# Mutational analysis of a minibinder against a Lachnospiraceae nitroreductase

The target was a nitroreductase from Lachnospiraceae.

Target sequence: MEFQQVIDARQSVRSFNGKQVSEEILREMVSAASAAPSWKNTQTSRYYCISTPEQVSKFRETVLPDFNQNSTKDATAYIVTTFQKNVSGFNRATGEADNEVGNGWGAYDLGLHDMLLCAKAVELGVGTLIMGLRDANVVADFCGIPEDEQVMSIIAVGYRSESVTKKPPRKNVEDIAKFI

Starting minibinder sequence: MARLELRRLPPASPDYPVYAVVSGEVPGYPPFRLFAVTPSEEALRERIRRVAARYGWRLVAVGDSEVTVEV

A model of the two together, with the target as the first chain:
């Protein structure tokens, strides 16, 4: 698949068909994500994959708001995304932030990794939905996430139930870029 | 009977006015953890009932700051 085709096809998927996503596919998606750059190659992004039917059902029911439960009721995997705190964007020797962004660099790096993860899913014929409304402690307890990691998002993973739909409008280049 | 903490939070959306975390520990069971964002108190009660049933528990009451279950 050509890269422009991936860009054009990538969209949030809110209707799934219940077909099981294999662990091999999840591994391929995470492997693709690991190719993204990070601050000084600190590689602080982490993924917790929930993919057995029993764990997927329990996760959906205990972790997700109703509207996300409804949108993802036939998704067959979830990936929780986190980053190690106080590493990316920090001086290793002093423990101090290198600039005012602080842990925003860990979140930035994770966003680069998540975008490659979702782009690889398109190439594999798999749909994704990034969801941000969650209670971090509930998620961390479910996944056994250590306290030095910041819970970011939950990505629903599954095969879509219908063909590609209209994407939301995007701002023009002139609206988001200035050439100096 | 066991009592679980119910923490009610400011809602993020008028369509989903109930925003809550239910948590607690009962000896002999895994920790109870539930994040709920629901359209009504009745939907919250139903969510709690369903999750309690995964533990084999029966929902008895949902108060302002606690949930009572029969273990």
């Amino acid at each position: 698949m050509e890269f422009q085709q991936v860009i054009d096809a990538r969209q949030s998927v809110r209707s799934f068909n219940g077909k099981q996503v294999s662990e091999e596919i999840l591994r391929e998606m995470v492997s693709a994500a690991s190719a993204a750059p990070s601050w000084k190659n600190t590689q602080t992004s982490r993924y917790y994959c929930i993919s057995t039917p029993e764990q997927v059902s329990k996760f959906r029911e205990t972790v997700l708001p109703d509207f996300n439960q409804n949108s993802t009721k036939d998704a067959t995997a979830y990936i929780v995304t986190t980053f190690q705190k106080n590493v990316s964007g920090f001086n290793r020797a002093t423990g101090e932030a290198d600039n005012e962004v602080g842990n925003g660099w860990g979140a930035y790096d994770l966003g680069l990794h998540d975008m490659l993860l979702c782009a690889k899913a398109v190439e594999l014929g798999v749909g994704t939905l990034i969801m941000g409304l969650r209670d971090a402690n509930v998620v961390a307890d479910f996944c056994g996430i250590p306290e030095d990691e910041q819970v970011m998002s939950i990505i629903a993973v599954g095969y879509r139930s219908e063909s590609v739909t209209k994407k939301p409008p995007r701002k023009n280049v002139e609206d988001i870029a200035k050439f100096i | 009977m066991a009592r679980l903490e119910l923490r009610r939070l400011p809602p993020a959306s008028p369509d989903y006015p109930v925003y809550a975390v239910v948590s607690g520990e009962v000896p002999g069971y895994p920790p109870f953890r539930l994040f709920a964002v629901t359209p009504s108190e009745e939907a919250l009660r139903e969510r709690i009932r369903r999750v309690a049933a995964r533990y084999g528990w029966r929902l008895v009451a949902v108060g302002d700051s606690e949930v009572t279950v029969e273990v």

All structures and effects on binding described here were computed, and should be read as plausible predictions rather than measurements.

## The binder's first helix and third strand

The first candidate changed binder arginine 47 to tyrosine and arginine 54 to lysine, and it ranked far lower than the starting design. Both arginines lay in the first helix. Arg47 had formed a salt bridge with target Asp66 and a hydrogen bond to the backbone of Leu64, while Arg54 had paired with target Glu54 and Glu61, hydrogen-bonded to Ser57 and rested against Lys58. The mutant could not be placed reliably on the target. Tyrosine lacks the positive charge and lysine offers fewer hydrogen bonds, so either mutation may have suited this acidic surface poorly.

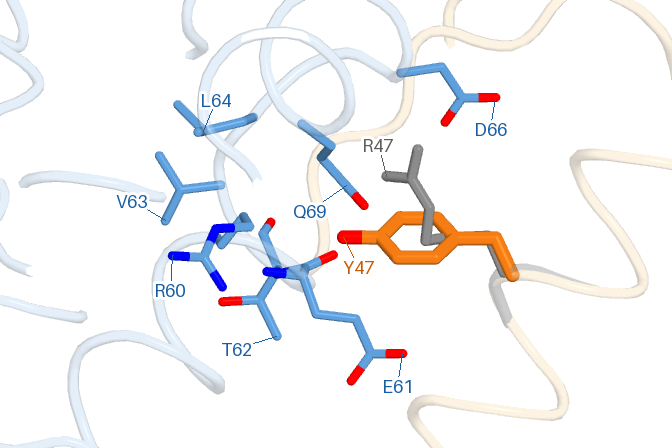
Arginine 47 to tyrosine, overlaid on the earlier pose near target Glu61, Leu64 and Asp66, with the old side chain in gray, the new one in orange and target residues in blue. Throughout, dashed lines are the polar contacts of just the one model drawn; some don't hold up in repeat predictions, and the text doesn't count them.

Mutating binder leucine 34 to glutamate and valine 51 to isoleucine was predicted to be severely damaging. Leu34, on the third strand, had lain against target Thr62, and Val51, in the helix, against target Glu61 and Thr62. No dependable complex emerged. A carboxylate at position 34 could have been costly to bury, although this pair alone could not separate the two mutations.

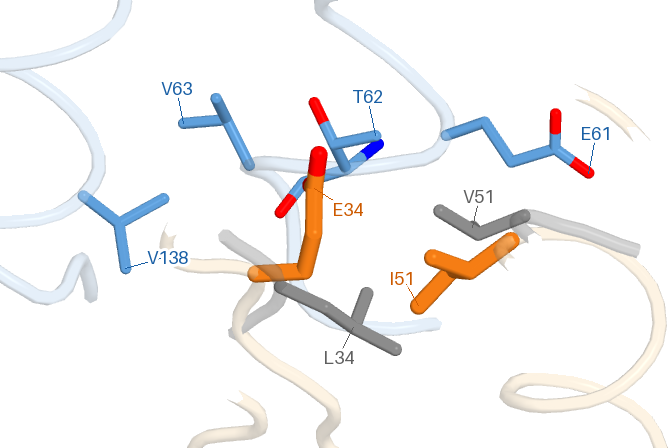
Leucine 34 to glutamate and valine 51 to isoleucine, overlaid on the earlier pose beside target Glu61, Thr62, Val63 and Val138.

The combination of alanine 43 to glycine and valine 51 to isoleucine was predicted to be tolerated, with no clear gain, and was not retained. In the binder's helix, Gly43 gave up a glancing contact with target Asp66, while Ile51 still met target Glu61 and Thr62. Binder Phe35 gained a contact with target Val63, and binder Arg54 lost its hydrogen bond to the backbone of target Ser57. The tolerance of Ile51 here suggested that Glu34 had been the main liability in the preceding candidate.

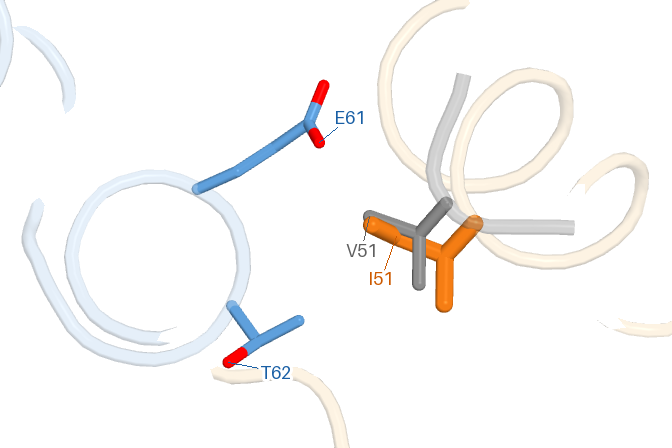
Valine 51 to isoleucine, beside target Glu61 and Thr62.

A candidate carrying phenylalanine 35 to valine and alanine 43 to isoleucine ranked far below the parent sequence, which was still the starting design. Binder Phe35 had made a main-chain hydrogen bond with target Thr62 and nestled among Pro65, Leu133, Arg134, Asp135 and Val138, whereas binder Ala43 had only grazed target Asp66. The mutant's position on the target was uncertain. Valine was probably too small to replace the ring, but crowding by Ile43 could not be excluded.

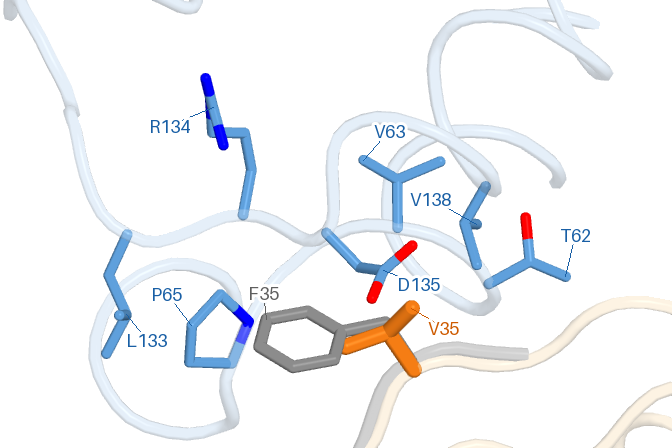
Phenylalanine 35 to valine, overlaid on the earlier pose among target Thr62, Pro65, Leu133, Arg134, Asp135 and Val138.

## The margins of the interface

Changing binder proline 30 to glutamate and glutamate 46 to alanine was predicted to strengthen binding, and both mutations entered the parent sequence. Pro30, in a loop, had made no consistent contact, but Glu30 formed a salt bridge with target Lys58. Helix position 46 had no lasting contact before or after. Elsewhere, binder Phe35 gained a contact with target Val63, and binder Arg33 lost one with target Val138. The new charge pair was a plausible source of the gain, though neither mutation was tested alone.

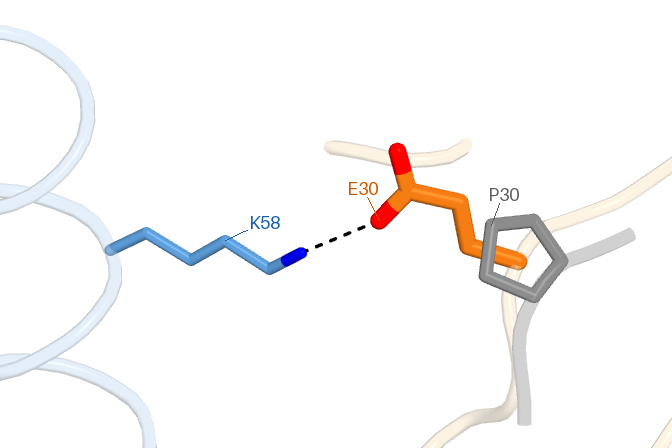
Proline 30 to glutamate, shown with target Lys58.

Isoleucine 48 to leucine ranked about level with the new parent sequence and was not carried forward. Neither side chain at this position in the binder's helix engaged the target steadily, consistent with a neutral exchange of similar hydrophobic residues. Binder Arg33 regained its contact with target Val138 without evident benefit.

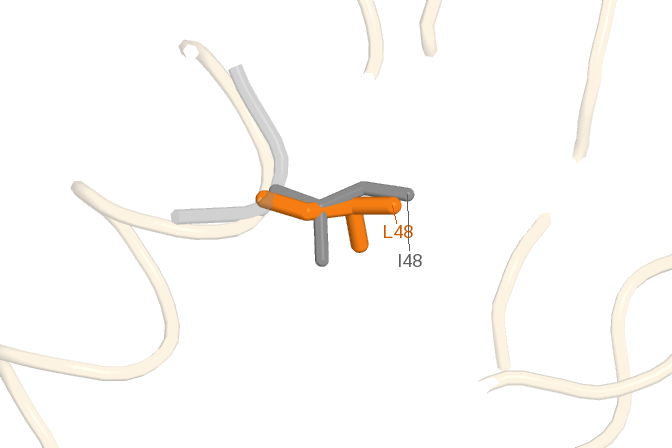
Isoleucine 48 to leucine, with no target residue near enough to be drawn.

The single mutation of tyrosine 19 to glutamine was predicted to be advantageous, and it joined Glu30 and Ala46 in the parent sequence. On the binder's second strand, Tyr19 had leaned against target Leu133, which Gln19 only brushed. The contacts did not explain the improvement, but the aromatic ring was evidently dispensable.

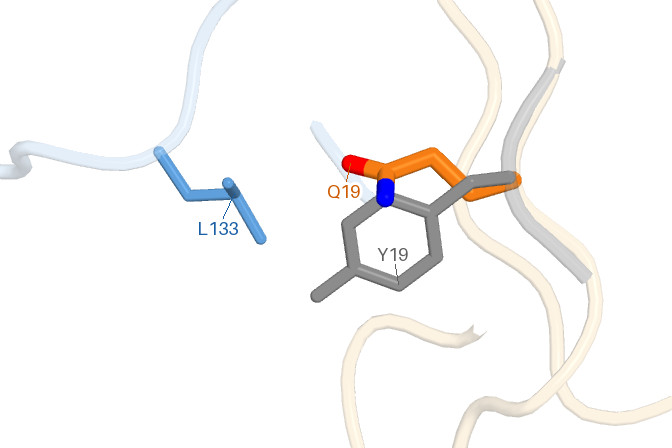
Tyrosine 19 to glutamine, next to target Leu133.

## The central strand contacts and their charged surroundings

Phenylalanine 35 to valine, this time with arginine 47 to lysine, was predicted to weaken binding greatly. In the parent sequence, binder Phe35 occupied its site between target Pro65 and Val138, and binder Arg47 reached the backbones of target Glu61 and Leu64 as well as the charge of Asp66. The candidate had no well-defined binding mode. Lysine preserved the charge but might not have reproduced that hydrogen-bond network, and valine again removed most of the ring's bulk.

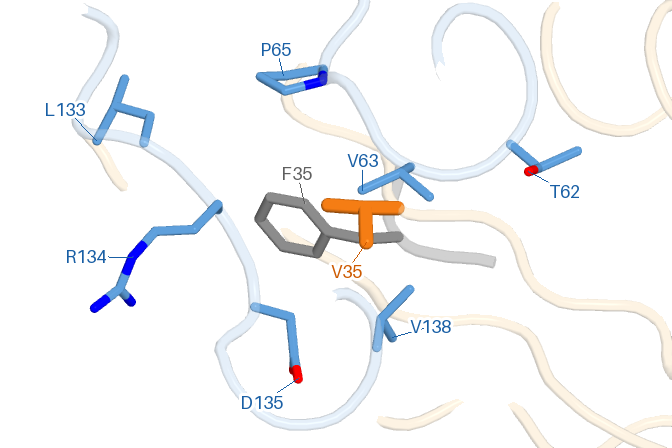
Phenylalanine 35 to valine, with target Thr62, Pro65, Leu133, Asp135 and Val138 among the residues drawn.

Pairing phenylalanine 35 to leucine with valine 37 to tyrosine gave a candidate that ranked far lower. Binder Val37, on the same face of the third strand as Phe35, had contacted target Pro65 and Leu133 and shared a main-chain hydrogen bond with Asp66. The modelled complex was too uncertain to assign new contacts. Leucine may have underfilled one site, tyrosine may have overfilled the other, or both.

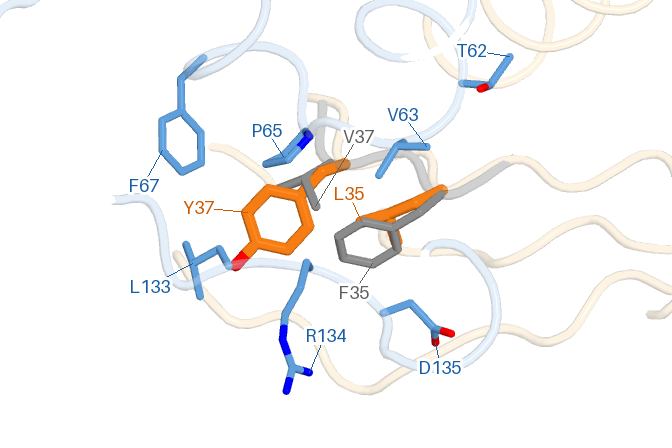
Phenylalanine 35 to leucine and valine 37 to tyrosine, near target Thr62, Pro65, Phe67 and Leu133.

In the binder's helix, arginine 50 to aspartate together with arginine 54 to glutamine was predicted to be highly damaging. Both arginines had formed salt bridges with target Glu61, and Arg54 had also contacted target Ser57 and Lys58. No trustworthy placement was obtained. Removing both positive charges and setting a negative one near Glu61 would be expected to turn attraction into repulsion.

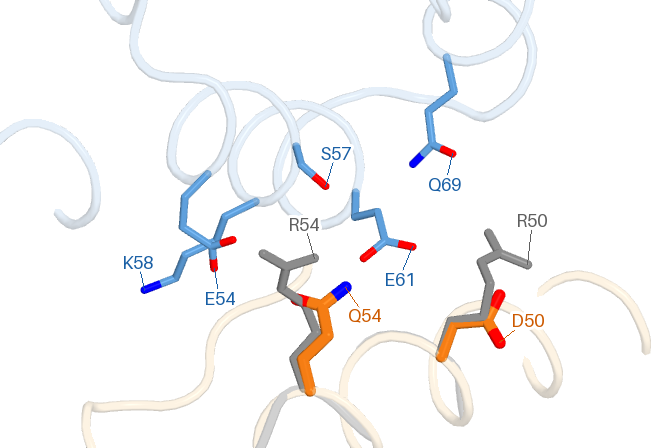
Arginine 50 to aspartate and arginine 54 to glutamine, overlaid on the earlier pose near target Glu54, Ser57, Lys58 and Glu61.

When binder valine 21 was changed to aspartate and glutamate 30 to valine, predicted binding weakened sharply. Val21, on the second strand, had sat against target Asp135, and Glu30 had paired with target Lys58. The mutant's orientation was unresolved, leaving two plausible causes: an acid placed beside another acid, and the loss of the loop's salt bridge. The parent sequence remained unchanged through all of these paired mutations.

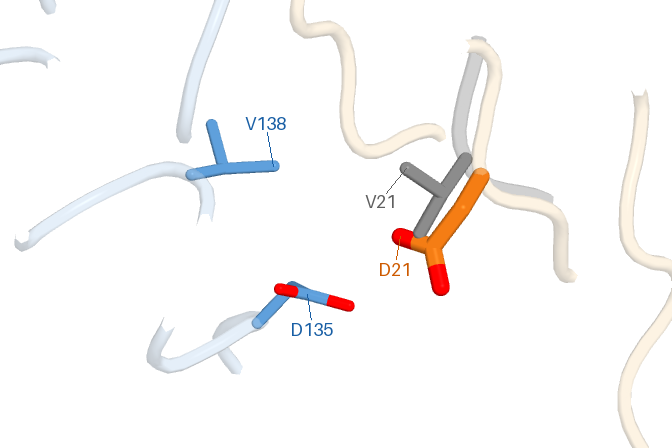
Valine 21 to aspartate, beside target Asp135 and Val138.

## Contacts around target Asp66 and Asp135

Proline 39 to asparagine was predicted to be tolerated, but offered no advantage and was set aside. Pro39, in a binder loop, had rested on target Asp66. Asn39 scarcely reached that residue, and binder Tyr16 also lost contact with it. These particular contacts with Asp66 therefore appeared to contribute little.

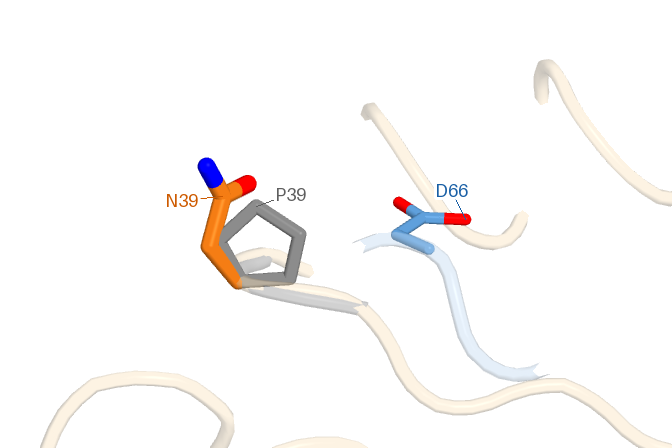
Proline 39 to asparagine, next to target Asp66.

Valine 21 to methionine ranked far lower than the parent sequence. Binder Met21 still touched target Asp135, but binder Arg7 lost its salt bridge to that aspartate, and binder Val37 lost contact with target Leu133. The longer side chain may have displaced its neighbours. Together with the earlier aspartate candidate, this suggested a preference for a compact, uncharged residue.

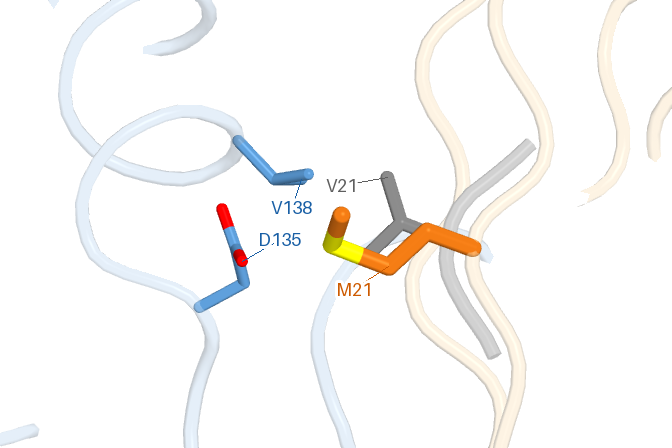
Valine 21 to methionine, beside target Asp135 and Val138.

Mutation of tyrosine 16 to methionine was predicted to weaken binding. From its binder loop, Tyr16 had spanned target Asp66 and Phe67, whereas Met16 reached only Phe67. Because the Asp66 contact had been lost without penalty in the Asn39 candidate, poorer packing against Phe67 without an aromatic ring was perhaps the better explanation.

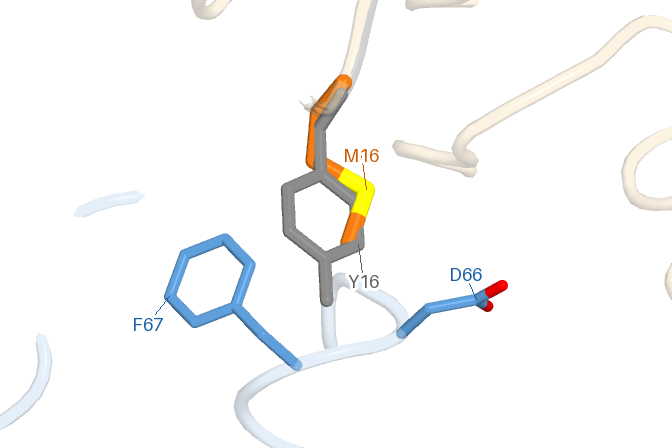
Tyrosine 16 to methionine, with target Asp66 and Phe67.

Phenylalanine 35 to asparagine, made alone, was predicted to be severely damaging. Binder Asn35 kept the main-chain hydrogen bond with target Thr62, still touched Asp135 and Val138, and added a hydrogen bond to the Asp135 backbone. However, contacts with target Pro65, Leu133 and Arg134 disappeared, as did the salt bridge from binder Arg54 to target Glu61. The added polar bond apparently could not compensate for the ring's broad nonpolar surface.

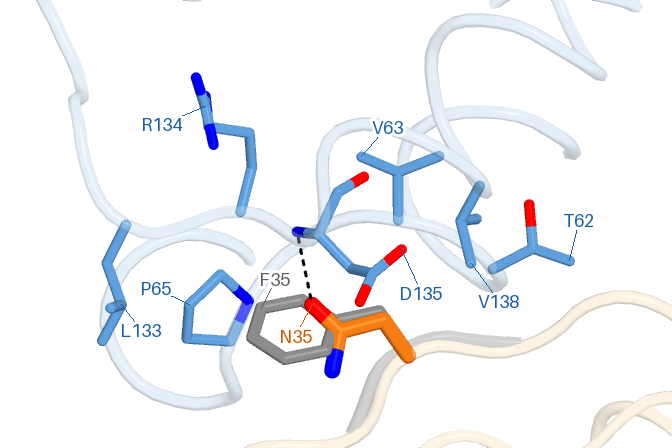
Phenylalanine 35 to asparagine, among target Thr62, Pro65, Leu133, Arg134, Asp135 and Val138.

## The interface as a whole

The best design carried tyrosine 19 to glutamine, proline 30 to glutamate and glutamate 46 to alanine. It ranked far higher than the starting design, and its interface was predicted with confidence.

Final minibinder sequence: MARLELRRLPPASPDYPVQAVVSGEVPGYEPFRLFAVTPSEEALRARIRRVAARYGWRLVAVGDSEVTVEV

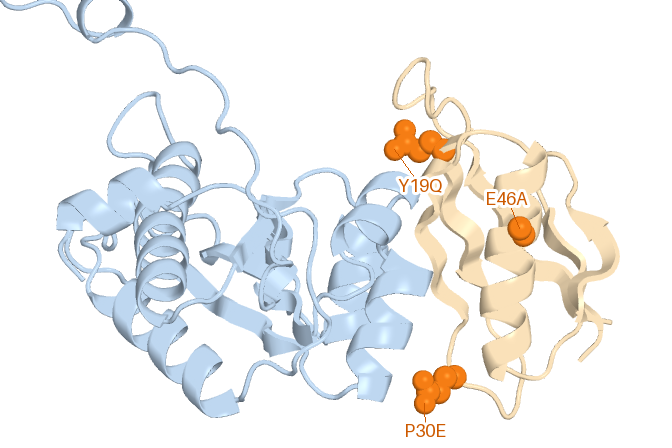
The whole final complex, with the target in pale blue, the binder in pale orange and side chains that differ from the start as orange spheres.

The predictions favored a binder whose third strand made main-chain hydrogen bonds with target Thr62 and Asp66 and placed a large aromatic residue, Phe35, among target Pro65, Leu133 and Val138. Single mutations also supported a compact valine at binder position 21, an aromatic residue at position 16, and glutamine over tyrosine at position 19. Paired mutations, which gave less direct evidence, pointed to aliphatic residues at binder positions 34 and 37, arginines at 47, 50 and 54 facing target Glu61 and Asp66, and a glutamate at 30 opposite target Lys58. Binder positions 39, 43, 48 and 51 accepted the modest changes tried. The predictions disfavored shrinking Phe35, lengthening Val21 or removing the ring of Tyr16, and probably also stripping the helix of its interface arginines or introducing acids at binder positions 21, 34 or 50.